Client: A loop phenylalanine sits at the heart of this site on hydrogenase 3 maturation protease from Escherichia coli O157:H7.

The target is: TDVLLCVGNSMMGDDGAGPLLAEKCAAAPKGNWVVIDGGSAPENDIVAIRELRPTRLLIVDATDMGLNPGEIRIIDPDDIAEMFMMTTHNMPLNYLIDQLKEDIGEVIFLGIQPDIVGFYYPMTQPIKDAVETVYQRLEGWEGNGGFAQLAVEEE

My starting nanobody is: EVQLVESGGGLVQPGGSLTLSCAASGFTFSTYYMAWYRQAPGKKRELVAFINTEGNPLYMDSVKGRFTISRDNAKNSVYLQMNSLRAEDTAVYYCAASLYKKIRPSWGQGTLVTVSS

In silico complex, binder last:
């Protein structure tokens, strides 16, 4: 009962990272993940995800973390609660996670640092490479998948 | 450089009203998502209300029906009208600004709202 929620808009350059991962998994499944392509409106999948009663939910999204393009980080859900991040046009990420977490044992958010996010731009090579890295790690995934956690900046 | 300056906080009795304002500068205001967060003593900062670039709002259940967020793109300002205030609304209120997919917002310095008899 591991669920992978892929988030993003394939028409917006590197914001297509999540959808690309979902496409790779559909073509050649890795591990035992139930994959949901949430697209640009993952809030529409909340009910379906909760009905799967996952013990583990992995959310993958292009995320501007102030890093070099293609860098991958795990973001602690507790840190997300204090962040104002828009994964969709309609709601902040912390609100989405709050709607999900009551019924889910573990929520893991994985951000991929984009280079170019814009209408009609192609996905850049560093993001394609990052998606491939995440895809290969799905088999035998434990903990944070071997990815570094995003460091919280102090004031 | 993004700058956000909140104003309008103060001491108010339960059932009273306040309007918070946030003046923004240093960025193209109309392209940013805006929000009000609040932080009560000893608690983590929490979302109160959000407004997208098109002016569509979202409210947390604890304030729905009592608070109204709005934006004025001509004045580079966002507002929070707070009605029917309760003691549990006591907090420092922060204006926040973010772009699509950006994890770290820009924050204002905060304005204190105290609801007490």
């Amino acid at each position: 009962t591991d669920v992978l929620l892929c988030v993003g808009n394939s028409m917006m350059g590197d914001d297509g990272a999540g959808p690309l991962l979902a496409e790779k998994c559909a073509a050649a499944p890795k591990g035992n993940w139930v994959v949901i392509d949430g697209g640009s409106a993952p809030e529409n999948d909340i009910v379906a995800i909760r009905e799967l009663r996952p013990t583990r939910l992995l959310i993958v999204d292009a995320t501007d973390m102030g890093l070099n393009p293609g860098e991958i980080r795990i973001i602690d859900p507790d840190d997300i609660a204090e962040m104002f991040m828009m994964t969709t046009h309609n709601m902040p990420l912390n609100y989405l996670i709050d709607q999900l977490k009551e019924d889910i044992g573990e929520v893991i958010f994985l951000g991929i640092q984009p280079d170019i996010v814009g209408f009609y731009y192609p996905m850049t090579q560093p993001i394609k490479d990052a998606v491939e890295t995440v895809y290969q790690r799905l088999e035998g995934w434990e903990g944070n998948g071997g990815f570094a956690q995003l460091a919280v900046e102090e004031e | 450089e993004v700058q956000l300056v909140e104003s309008g906080g103060g001491l108010v009795q339960p059932g009273g009203s306040l309007t918070l304002s946030c003046a923004a500068s240093g960025f193209t205001f109309s392209t940013y998502y805006m929000a009000w967060y609040r932080q009560a003593p000893g608690k983590k900062r929490e979302l109160v209300a959000f407004i997208n670039t098109e002016g569509n709002p979202l409210y947390m259940d604890s304030v729905k029906g009592r608070f109204t967020i709005s934006r004025d793109n001509a004045k580079n300002s966002v507002y929070l009208q707070m009605n029917s205030l309760r003691a549990e609304d006591t907090a420092v209120y922060y204006c926040a600004a973010s772009l699509y997919k950006k994890i770290r917002p820009s924050w204002g310095q905060g304005t204190l709202v105290t609801v007490s008899s």

How do they meet?

Consultant: That residue is target F84, numbering each chain sequentially rather than by antibody convention. Binder Y33, A35, Y37, F50, A96, S98 and P105 surround it, while binder K101 forms salt bridges with target D15 and D61. All structures and binding effects here are computed, not measured.

Client: Binder K102, in CDR3, grazes target D64 and F84 through M86. Before I order K102S, does it hurt binding?

Consultant: No, it's predicted to be essentially neutral. Serine grazes the same residues, suggesting the lysine adds little. The starting design remains our reference, the best so far.

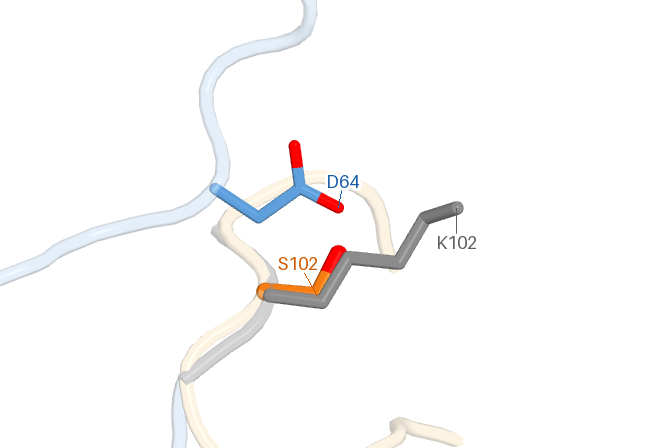
K102S beside target D64, with the old side chain gray, the new one orange and the target blue. Only one of the repeated predictions is pictured each time, with dashes for its possible hydrogen bonds; the text counts only contacts that most of the models share.

Client: In CDR3, S98 hydrogen-bonds to target F84's backbone, Y100 to target D15 and R104 to target A151's backbone; L99 has no steady partner. Does S98N+L99E+Y100F+R104H bind less well than the reference?

Consultant: No, it's predicted to bind better and becomes the reference. N98 keeps the backbone bond, F100 leaves target D15 to lie against T87, T88 and H89, and E99 and H104 make only glancing contact. Better loop packing may help, but no single replacement can take the credit.

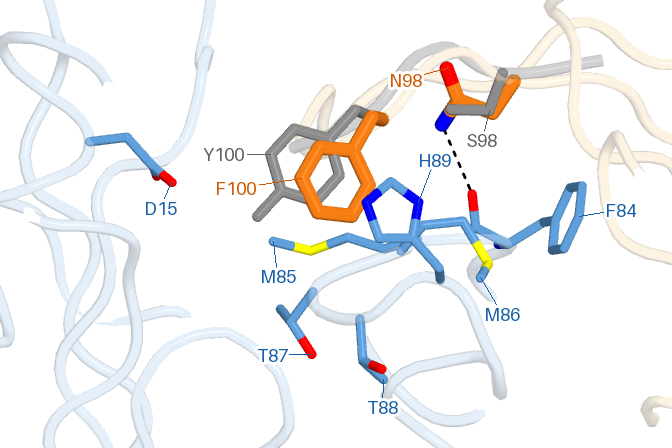
Y100F and S98N with target D15 and F84 through H89.

Client: Binder Y33 contacts target F84, M86 and H89, F100 covers target T87 through H89, and K102 meets target D64; N56 has no regular contact. Imagine Y33D+N56I+F100R+K102S. How would affinity compare?

Consultant: Predicted affinity is far lower. No reliable binding arrangement emerges, so I can only suspect that swapping two contacting rings for charges is costly.

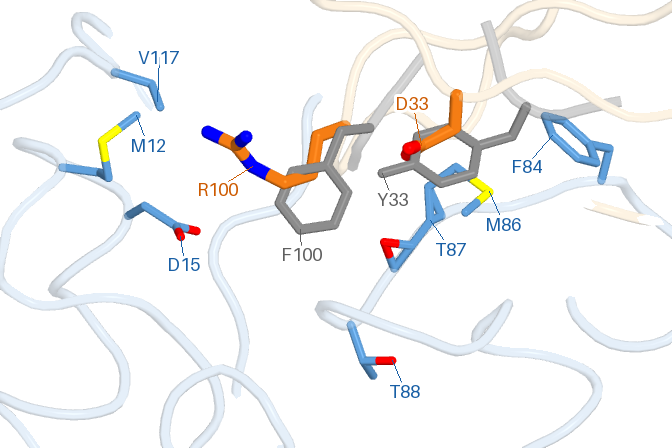
F100R and Y33D near target D15, F84, M86, T87 and T88.

Client: Does just F100R+K102S, changing those contacts with target T87 through H89 and D64, hurt binding?

Consultant: Yes, predicted binding suffers. R100 hydrogen-bonds to the backbones of target S40 and T87 but loses H89, and binder I103 loses hydrophobic contacts. Arginine is the likelier cause, since K102S is neutral in the starting design.

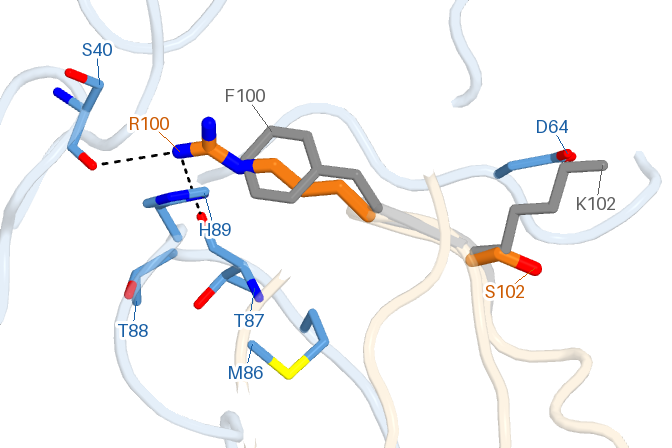
F100R+K102S with target S40, D64 and M86 through H89.

Client: With K102 resting against target D64, does the variant carrying only K102S bind less well than this reference?

Consultant: No, just as well in the predictions, and the reference stays. Serine only brushes target D64. Binder I103 loses the same contacts as in the double replacement, which points to arginine itself as the problem there.

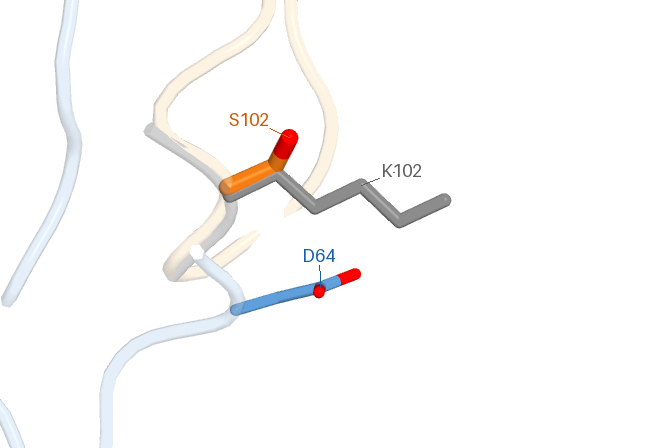
K102S next to target D64.

Client: Binder A35 touches target F84, and K102 still meets target D64. How would A35M+K102N compare?

Consultant: Expect lower affinity than the reference. M35 still touches target F84 and N102 skims D64, but binder Y37 loses its hold on target M83 and F84. Methionine may crowd its neighbor, though this pair doesn't isolate that effect.

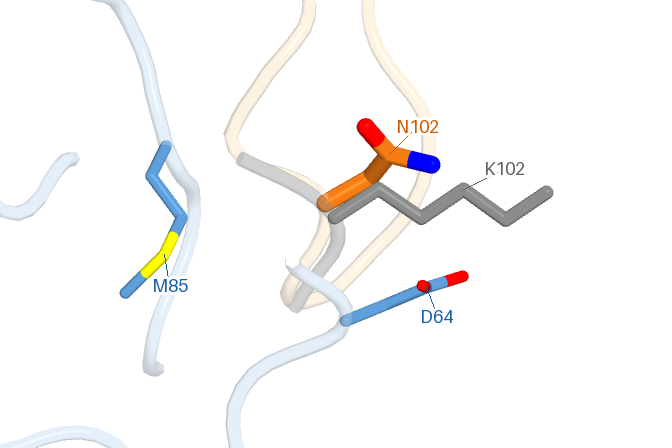
K102N beside target D64 and M85.

Client: F100T removes the ring lying along target T87, T88 and H89. Before it goes on the order sheet, does it hurt?

Consultant: No, it's computed to be about neutral, so F100 stays. Threonine makes only light contact with the loop, suggesting the ring is dispensable.

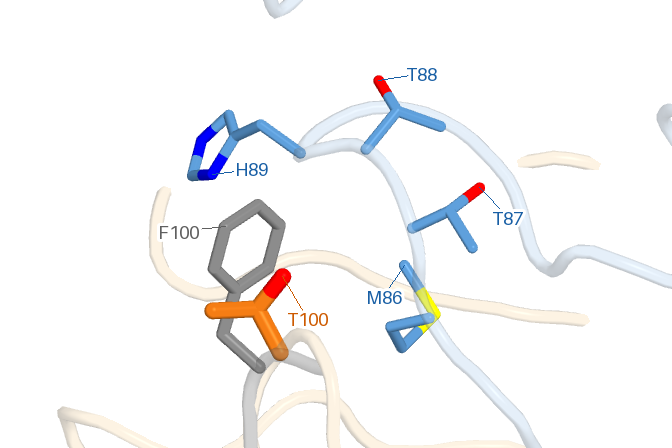
F100T with target M86 through H89.

Client: Binder N98 nestles against target F84 and bonds to its backbone. Does the N98I variant bind less well?

Consultant: Yes, far less well by prediction, with no dependable pose to inspect. Serine and asparagine can both offer a side-chain hydrogen bond here. Isoleucine cannot, and its branching may fit poorly.

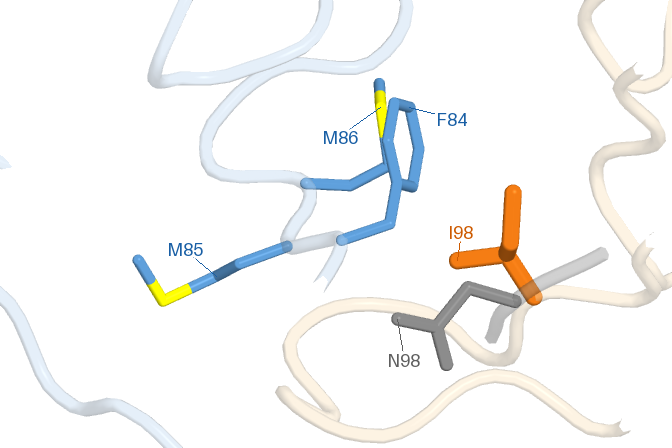
N98I with target F84, M85 and M86.

Client: In CDR2, L58 leans on target M91 and Y95. Imagine a version differing only by L58W. What happens to affinity?

Consultant: Modelled affinity is lower. Tryptophan keeps target Y95 but trades M91 for P92, and binder M60 loses its contact with target Y95. The larger ring probably disturbs the fit on this hydrophobic patch.

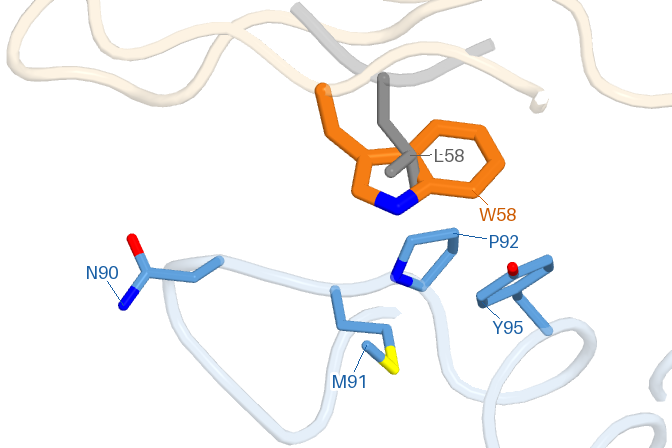
L58W with target N90, M91, P92 and Y95.

Client: Binder E54 has no lasting contact, while P105 touches target F84. Would ordering E54D+P105G cost me binding?

Consultant: No, it's actually predicted to help, and this variant becomes the reference. Neither new residue holds a steady contact, so the contacts don't explain the gain. Glycine might let CDR3 settle more comfortably, but the replacements aren't separated.

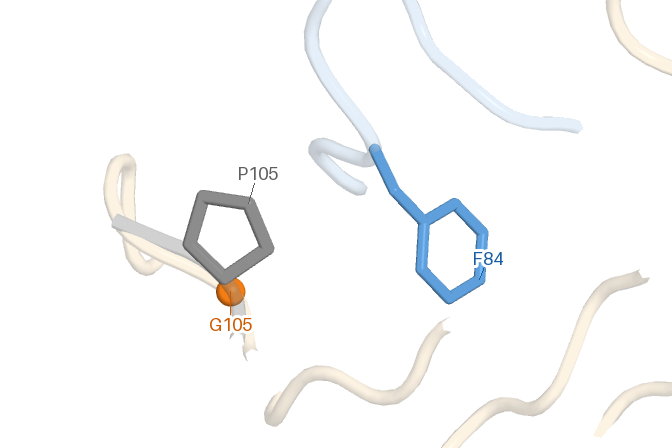
P105G beside target F84.

Client: Binder A35 sits against target F84, and N52 bonds to target H89's backbone. Does A35Y+N52H bind less well?

Consultant: Yes, predicted binding is far weaker. H52 keeps that bond, but Y35 meets target M85, T87 and P92 instead. The pose shifts, and binder Y33 loses its contacts with target F84 and M86 and its bond to H89. As with methionine, I suspect too much bulk at position 35.

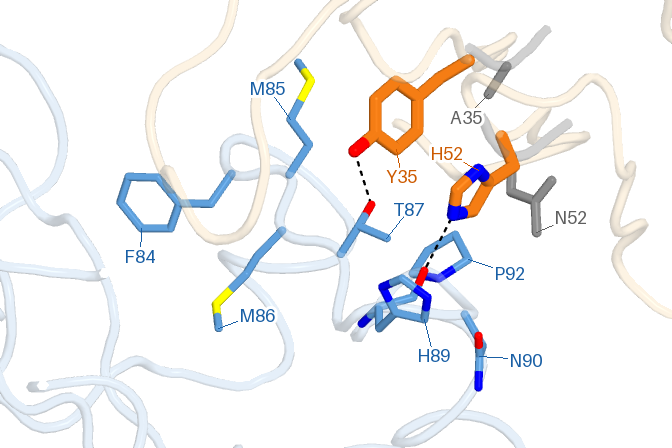
A35Y+N52H near target F84, M85, T87, H89 and P92.

Client: K102 still contacts target D64 in the current reference. How would K102S compare here?

Consultant: Predicted affinity is slightly higher, so it's carried forward. Serine itself hardly engages the target. Binder Y37 switches its hydrogen bond from target M83 to N94, and binder F100 gains target M86, so the small benefit may be indirect.

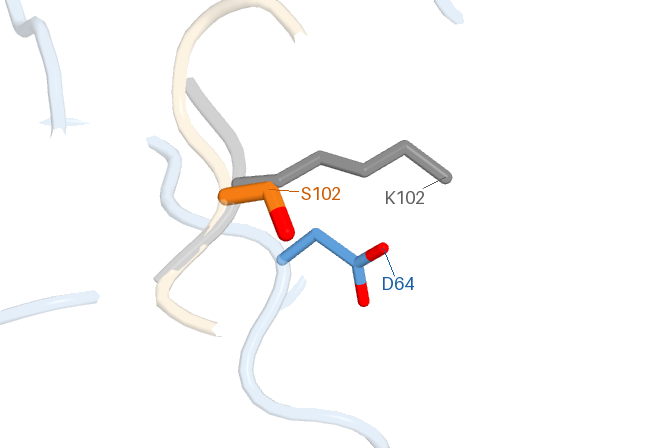
K102S alongside target D64.

Client: In CDR2, F50 spans target F84, M86 and H89 through P92. Before I order F50T, does it hurt?

Consultant: No, predicted binding is essentially unchanged, and the reference keeps F50. Threonine retains target F84 and P92. New hydrogen bonds from binder Y37 and N52 may offset the lost contacts.

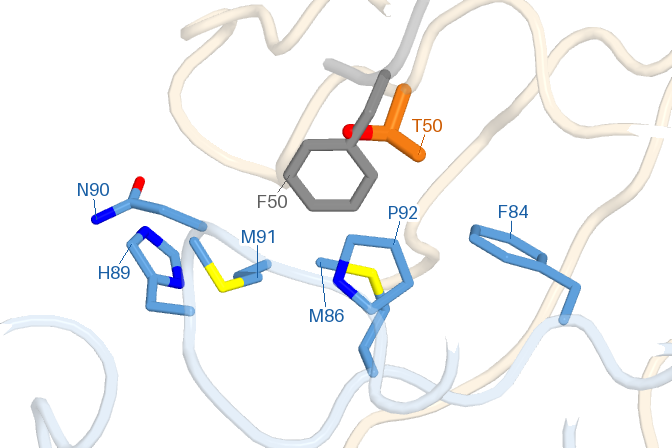
F50T with target F84, M86 and H89 through P92.

Client: Binder D54 now bonds to target H89 and N98 to target F84's backbone, while E99 and S102 only skim the surface. Does D54E+N98I+E99L+S102K bind less well?

Consultant: Yes, far less well in the predictions. E54 keeps target H89, L99 makes faint contact and K102 meets target D64. I98 touches target F84 and M86 but lacks the backbone bond. Given its effect alone, N98I is the main suspect.

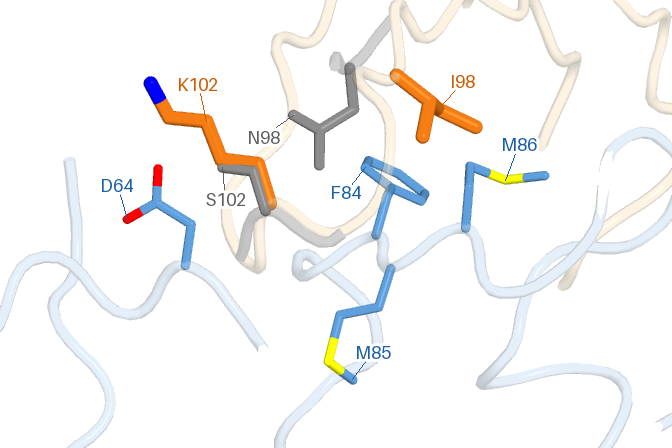
N98I and S102K with target D64 and F84 through M86.

Client: In CDR3, H104 lightly brushes target D64, M65 and G66. Picture H104F alone. How does affinity compare?

Consultant: Expected affinity is comparable, so the reference stands. Phenylalanine sits more firmly on that stretch, but the binder loses CDR2 contacts with target H89 and Y95, perhaps cancelling any gain.

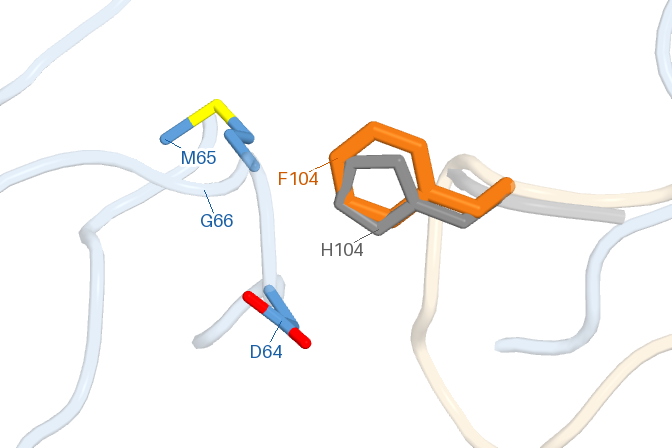
H104F with target D64, M65 and G66.

Client: Binder F50 covers the loop from target F84 to P92, while T53 grazes target H89, and S102 and G105 graze target F84. Does F50V+T53L+S102M+G105F hurt binding?

Consultant: Yes, predicted binding suffers badly, and no trustworthy pose emerges. Since threonine is tolerated at 50, added bulk at the other positions may matter more, but the cause is unresolved.

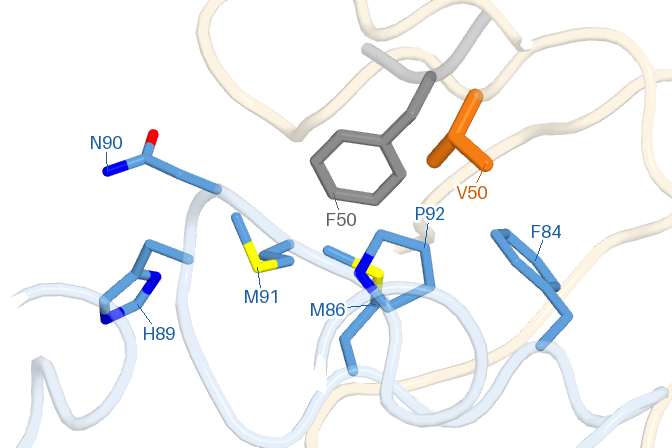
F50V with target F84, M86 and H89 through P92.

Client: Which design comes out best overall?

Consultant: The one carrying E54D+S98N+L99E+Y100F+K102S+R104H+P105G. It's predicted to bind far better than the start, with moderate confidence in its interface.

Its sequence is: EVQLVESGGGLVQPGGSLTLSCAASGFTFSTYYMAWYRQAPGKKRELVAFINTDGNPLYMDSVKGRFTISRDNAKNSVYLQMNSLRAEDTAVYYCAANEFKSIHGSWGQGTLVTVSS

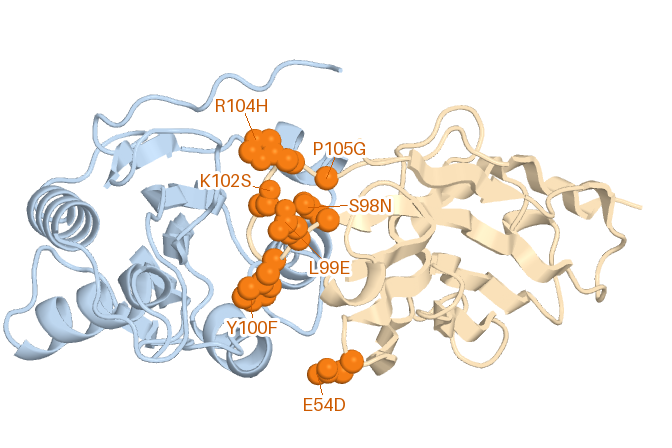
The final complex, with the target pale blue, the binder pale orange and side chains that differ from the start as orange spheres.

Client: So what does this target want from a binder?

Consultant: The predictions favor a close fit around target F84, with aromatic binder Y33 and Y37, small A35 and A96, and a compact hydrogen-bonding side chain at 98. Binder K101 pairs with acidic target D15 and D61, and I103 lies among target methionines, though neither position is varied. Leucine suits binder position 58, against target M91 and Y95.

Elsewhere on the binder, the predictions favor D54 with G105, and S102 only slightly, in that background. They tolerate threonine at 50 or 100 and phenylalanine at 104, so more contact isn't automatically better. They disfavor isoleucine at 98, tryptophan at 58, arginine at 100 and, less certainly, bulk at 35.